A phenylalanine sits on a strand near the start of the target chain, flanked by backbone groups that a binder can pair with. The target is a bacterial polymerase beta nucleotidyltransferase domain-containing protein, and its partner is a 94-residue minibinder. Every structure and binding effect described here is predicted by computation, not measured.

Target sequence: MPEPSSSSASVRFLDRERVLASIQLAAAQAAQCSGVRAIYLFGSFAHGIPTPRSDADILVVIADDADREQARMCCLRAFESVPVPVDLFVWTESEVAGSLSSGRGLPATVLRQAIQLR

Starting binder: MSAEEVRRILREKGLLDDNVAVFSKGNYIYVIRVLLGEPRPNDVKFGGEENEVPASPDDAEWLKKVVEVLESYVEEIDIMNFNGKLIIRLTPKQ

Computed backbone of the complex, before any changes:
């Protein structure tokens, strides 16, 4: 028989469906940011079972001539409403193509199982 | 702590039925309940914080009781909804 202890567990709840819905809405807003070409969800929210400690992993693909930092800040604002931490990665179209052709880097690692949100 | 011990505890409290499964996977113990009622927002209090849990009142009450019964036996209780189920992942104490 296990024995109870004097300390109680850390207890957390994740409403996965509400988080996913908020991610989709945020992606629709982020797609309006200048230069954004595509938005992908990867990681446990895309192809696993996320826990209350999970980050939402987002890859944003931007045009080669886009201002990367301006695009990043615009997208971060769009994702502010998502009720879990968001890891936002911004890559240009040429960088994504290079990653896919070499088999190296984040896009090559994640895009086969990612969900394209926009 | 083991899945068998969790089942025994929950059975003694009347919290097991045909819609609840308990098993070990990796270093965790899972308690999974199939949700049967119409989900609606329910504020459920865990560890002093209120959480809005989309479940029927009966399912939400079940969840509250399971947390109350198990929280002194484990290090962490992580709760998530998935495809009409509540998934409770228990992190055993070392």
């Amino acid at each position: 028989m296990p024995e109870p202890s004097s300390s109680s567990a850390s207890v957390r709840f994740l409403d996965r469906e509400r988080v996913l819905a908020s991610i989709q809405l945020a992606a629709a807003q982020a797609a309006q940011c200048s230069g954004v070409r595509a938005i992908y969800l990867f990681g446990s929210f895309a192809h696993g079972i996320p826990t209350p400690r999970s980050d939402a992993d987002i890859l944003v693909v931007i045009a080669d001539d886009a201002d990367r930092e301006q695009a990043r800040m615009c997208c971060l604002r769009a994702f502010e409403s998502v009720p879990v931490p968001v890891d936002l990665f911004v890559w240009t179209e040429s960088e994504v193509a290079g990653s896919l052709s070499s088999g190296r880097g984040l896009p090559a690692t994640v895009l086969r199982q990612a969900i394209q949100l926009r | 702590m083991s899945a068998e011990e969790v089942r025994r505890i929950l059975r003694e409290k009347g919290l097991l039925d045909d819609n609840v499964a308990v098993f070990s996977k990796g270093n965790y113990i899972y308690v999974i309940r199939v949700l049967l009622g119409e989900p609606r927002p329910n504020d459920v209090k865990f560890g002093g914080e209120e959480n809005e849990v989309p479940a029927s009142p009966d399912d939400a009450e079940w969840l509250k009781k399971v947390v109350e019964v198990l929280e002194s036996y484990v290090e962490e209780i992580d709760i998530m909804n998935f495809n009409g189920k509540l998934i409770i992942r228990l992190t055993p104490k070392q």

That phenylalanine is Phe13. The binder's fifth strand runs beside it, forming backbone hydrogen bonds with target Ser10, Arg12 and Leu14. Each mutant is built from the incumbent, the best binder so far.

Problem: What happens with isoleucine in place of Val53 and leucine in place of Ile79?

Solution: The mutant scores far below the incumbent. Both original residues rest against target Phe13, and the mutant has no reliable predicted placement. Shape may matter here, since both replacements stay hydrophobic.

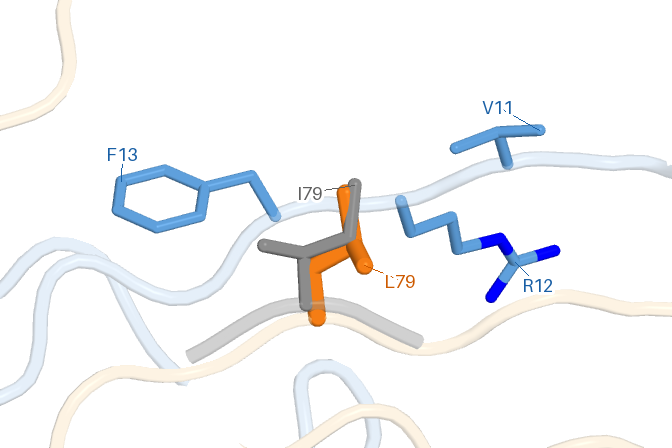
Leucine (orange) in place of Ile79 (gray), with target Val11, Arg12 and Phe13 (blue). Throughout, dashed lines are the polar contacts of just the one model drawn; the description keeps to bonds found in a majority of the models.

Problem: What about phenylalanine in place of Val53, again with leucine in place of Ile79?

Solution: This is computed to be strongly unfavorable, and again no convincing complex emerges. The shared leucine is a suspect, but it is never tested alone.

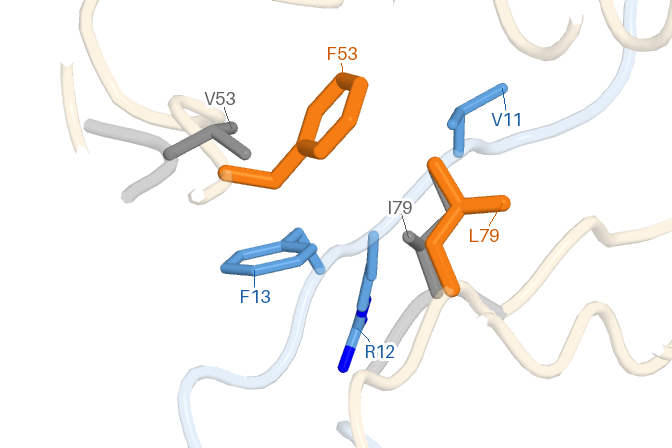
Phenylalanine in place of Val53 and leucine in place of Ile79, near target Phe13.

Problem: How do valine in place of Asp78 and glutamine in place of Asn83 fare?

Solution: The pair scores far above the incumbent and is carried forward. The binder shifts: position 78 trades target Pro52 for Leu14, and position 83, previously without a steady partner, reaches target Phe45. Binder Ala21 picks up target Pro52 and Arg53, and binder Phe23 meets target Pro85, while some contacts with target Val11 and Phe13 lapse. Valine suits a strand and a leucine neighbor, but neither replacement can claim sole credit.

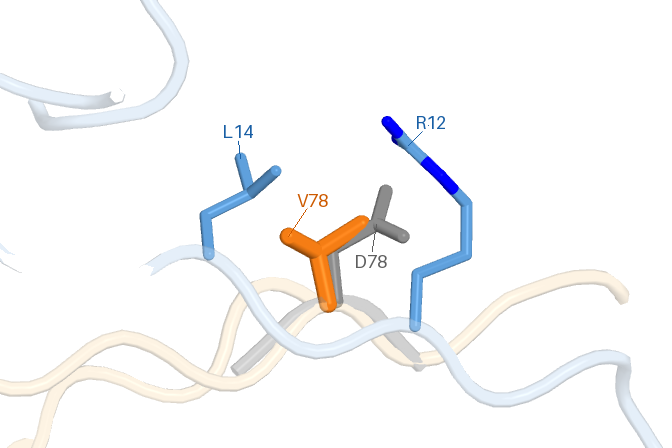
Valine in place of Asp78 near target Arg12 and Leu14, with the old binder overlaid on the new pose.

Problem: What follows from tyrosine in place of Phe46 and asparagine in place of Lys93?

Solution: The result is about level, so the incumbent stays. Either ring at 46 leans on target Phe13, while Asn93 only grazes target Ser5, with which the lysine formed a hydrogen bond.

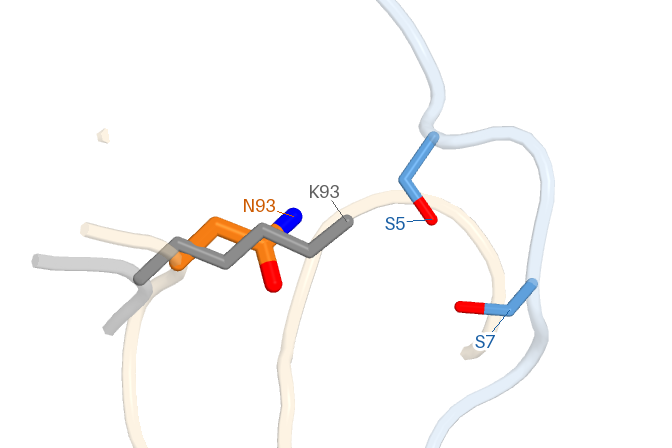
Asparagine in place of Lys93, beside target Ser5 and Ser7.

Problem: And glutamate in place of Val78, with leucine in place of Lys93?

Solution: Together they are computed to be highly unfavorable. The originals touched target Leu14 and Ser5 respectively, but the mutant cannot be placed with confidence. A charge beside Leu14 could be costly, as could losing the Ser5 hydrogen bond.

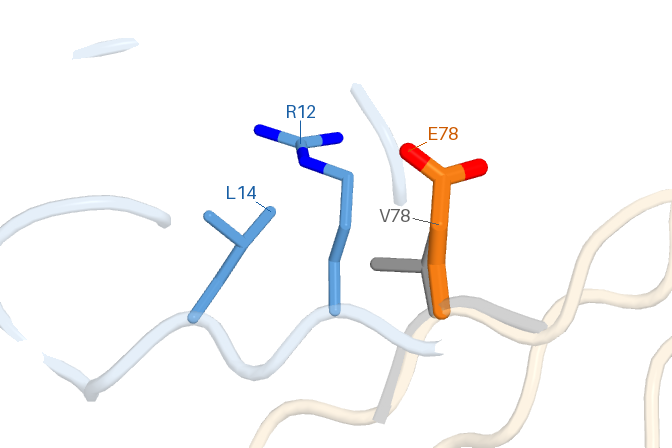
Glutamate in place of Val78 near target Arg12 and Leu14, with the mutant overlaid on the earlier pose.

Problem: What does tyrosine in place of Lys93 do?

Solution: It is computed to be favorable, and this mutant becomes the incumbent. Tyrosine keeps the hydrogen bond to target Ser5 and also lies against that residue. The added packing probably explains the gain.

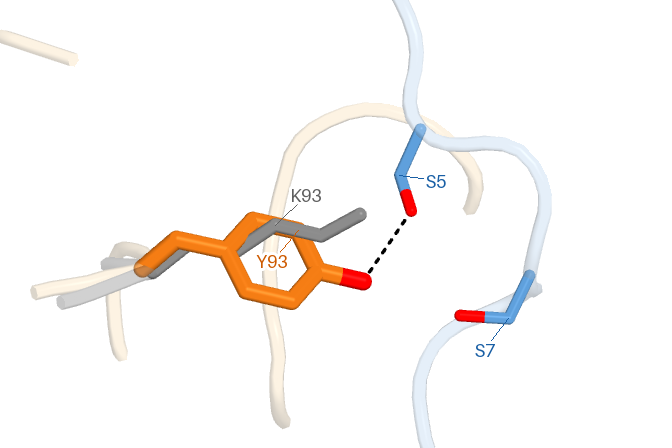
Tyrosine in place of Lys93, beside target Ser5 and Ser7.

Problem: How about glutamine in place of Asn81 and tyrosine in place of Phe82?

Solution: The mutant scores below the incumbent. Gln81 settles against target Phe13, which the asparagine only brushed. Tyr82 retains target Arg16, Val19, Leu20 and Phe45 but loses Ile23. A hydroxyl may suit this largely oily patch poorly, though the two effects cannot be separated.

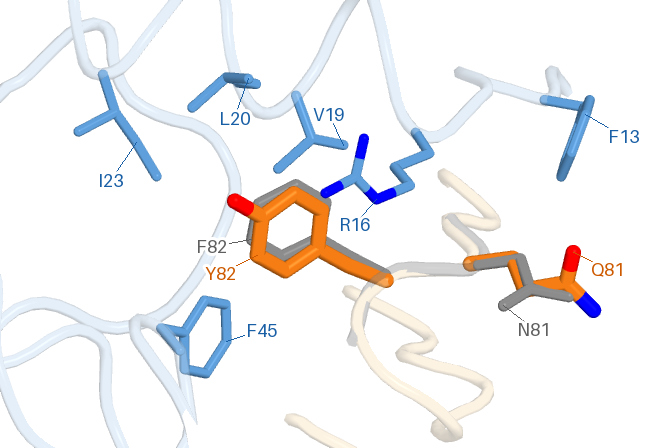
Glutamine in place of Asn81 and tyrosine in place of Phe82, with target Phe13, Ile23 and Phe45.

Problem: What comes of methionine in place of Ser72?

Solution: The replacement is computed to be unfavorable. The backbone hydrogen bond to target Ser5 survives, and methionine adds contacts with target Ser7 and Ser8, so the contacts do not explain the decline.

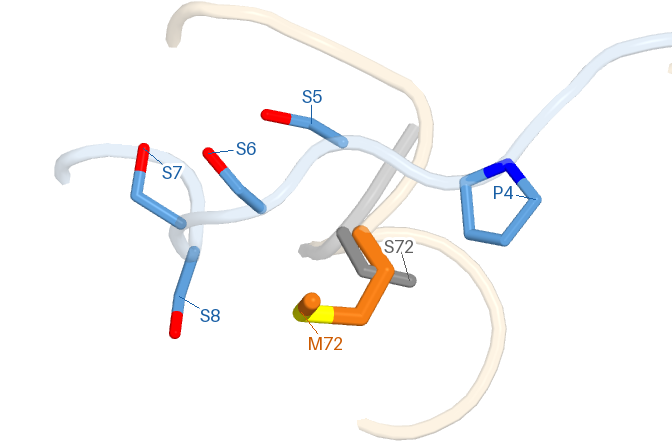
Methionine in place of Ser72, along target Pro4 through Ser8.

Problem: How does tryptophan in place of Ile79 compare?

Solution: It scores below the incumbent. Backbone bonds to target Arg12 and Leu14 persist, as does contact with Phe13, but neighboring binder Met80 loses target Val84. The bulky ring may disturb the strand's fit.

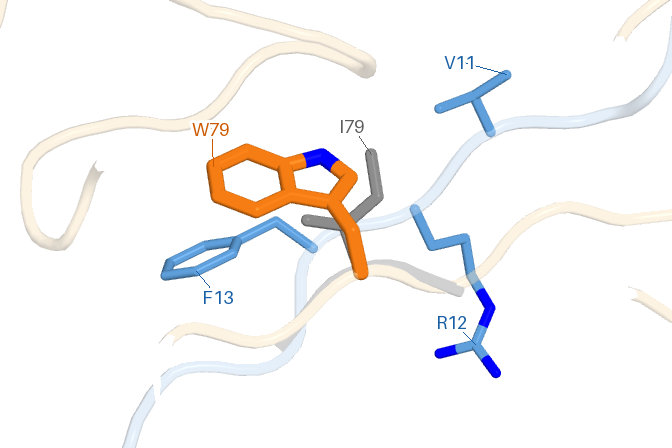
Tryptophan in place of Ile79, with target Val11, Arg12 and Phe13.

Problem: What about tyrosine in place of both Val34 and Val78?

Solution: This mutant scores far below the incumbent, with no dependable binding geometry. Val34 sat against target Pro50, Thr51 and Pro52, and Val78 against target Leu14. One or both spaces may be too small for a ring.

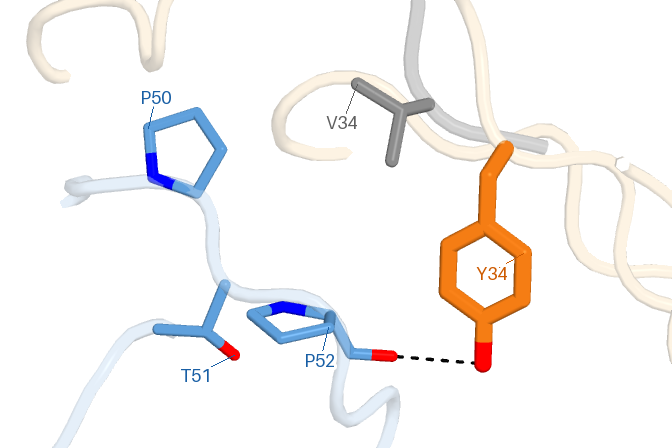
Tyrosine in place of Val34, with target Pro50, Thr51 and Pro52.

Problem: Where do asparagine in place of Ile32 and tyrosine in place of Lys85 lead?

Solution: The combination is computed to be strongly unfavorable, and its placement is uncertain. Ile32 touched target Pro52, while Lys85 hydrogen-bonded to target Ser44 and Ser54 and lay against Phe45 and Pro50. Losing either the nonpolar contact or lysine's flexible reach could be responsible.

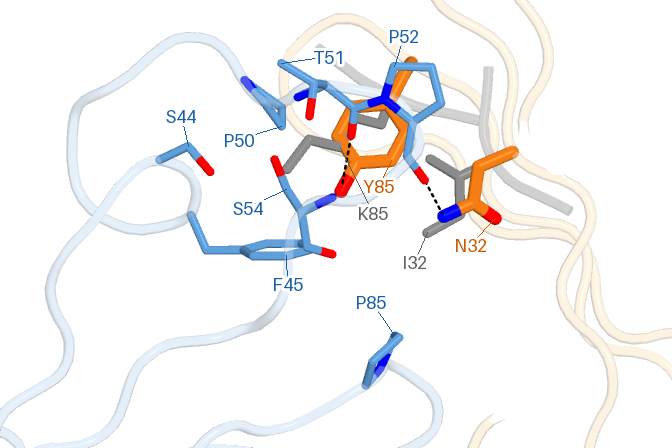
Asparagine in place of Ile32 and tyrosine in place of Lys85, with target Ser44, Phe45, Pro52 and Ser54.

Problem: What does leucine in place of Ile32 do alone?

Solution: It scores far below the incumbent. Leucine still meets target Pro52, but binder Ala21 and Phe23 lose target Arg53, and binder Lys85 loses target Pro50. Isoleucine's branching may help seat this whole target loop.

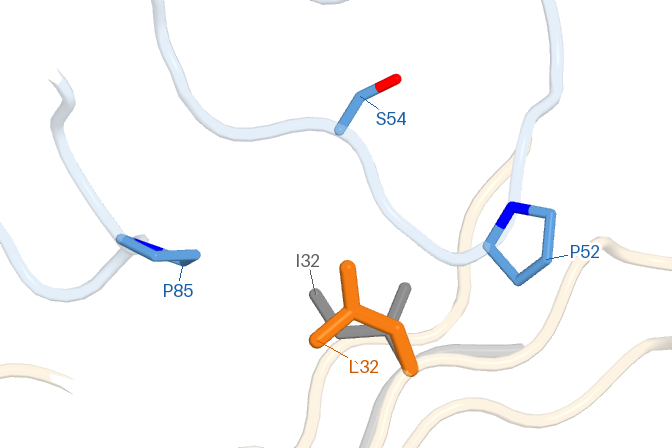
Leucine in place of Ile32, with target Pro52, Ser54 and Pro85.

Problem: How do tyrosine in place of Phe23 and methionine in place of Phe82 fare?

Solution: They are computed to be unfavorable. Tyr23 keeps target Pro85 and gains a hydrogen bond to Asp55 but leaves Arg53, while binder Lys25 stops packing against that aspartate. Met82, like Tyr82 earlier, misses target Ile23. Either replacement could carry the cost.

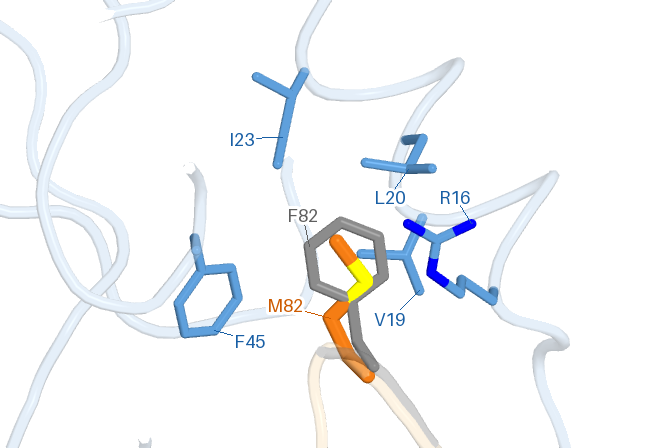
Methionine in place of Phe82, with target Val19, Leu20, Ile23 and Phe45.

Problem: And alanine in place of Phe23?

Solution: The mutant scores far below the incumbent. The ring covered target Arg53 and Pro85, whereas alanine merely skims target Ser54. Neighboring contacts rearrange too, suggesting that the ring helps position the binder's sheet.

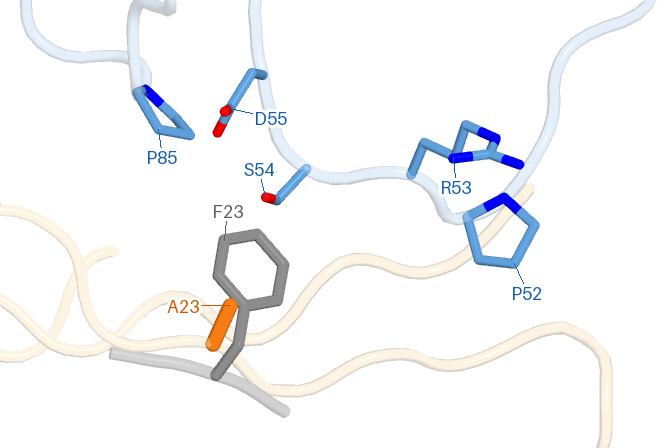
Alanine in place of Phe23, with target Arg53, Ser54 and Pro85.

Problem: What happens with arginine in place of Glu12 and leucine in place of Tyr30?

Solution: The pair is computed to be highly unfavorable, yielding no trustworthy pose. Glu12 hardly reached target Met1, whereas Tyr30 rested on target Val84 and Pro85. The lost ring is the likelier cause, though it is not isolated.

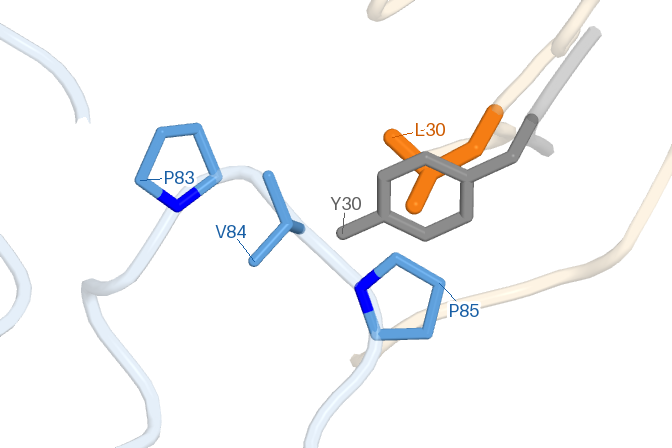
Leucine in place of Tyr30, with target Pro83, Val84 and Pro85.

Problem: What is the effect of glycine in place of Lys25?

Solution: It scores far below the incumbent. Lysine formed a salt bridge with target Asp55 and a hydrogen bond to the backbone of target Val86. Glycine holds no lasting contact, and its flexibility may also loosen the strand.

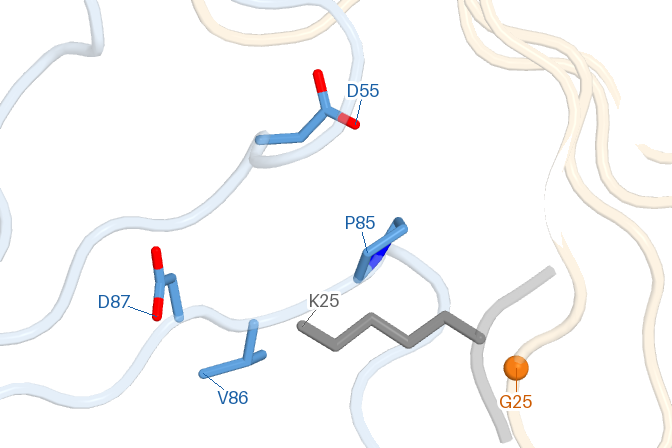
Glycine in place of Lys25, with target Asp55 and Val86.

The best design overall scores far above the start and has a confidently predicted interface. It carries valine in place of Asp78, glutamine in place of Asn83 and tyrosine in place of Lys93.

Final binder: MSAEEVRRILREKGLLDDNVAVFSKGNYIYVIRVLLGEPRPNDVKFGGEENEVPASPDDAEWLKKVVEVLESYVEEIVIMNFQGKLIIRLTPYQ

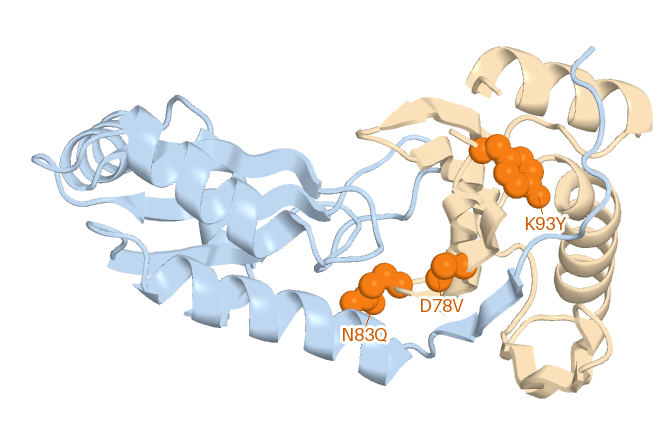
The final complex, with the target pale blue, the binder pale orange and side chains that differ from the start as orange spheres.

The predictions favor a binder strand that pairs with target Ser10 through Leu14 and offers compact, branched side chains: Val78 for target Leu14 and Ile79 for target Phe13. Further along the binder, they favor phenylalanine at 82, reaching target Ile23, and tyrosine at 93, against target Ser5. Glutamine at 83 meets target Phe45, though its benefit is seen only together with Val78.

Across the binder's sheet, the modelled interface relies on Ile32 and Val34 around target Pro52, aromatic rings at 23 and 30 against target Pro85, and lysines at 25 for target Asp55 and at 85 for target Ser44 and Ser54. The evidence is clearest at 23, 25 and 32, each changed alone. The predictions argue against trimming or reshaping those three, or enlarging positions 72 and 79, and more tentatively against a negative charge at 78 or rings at 34 and 78.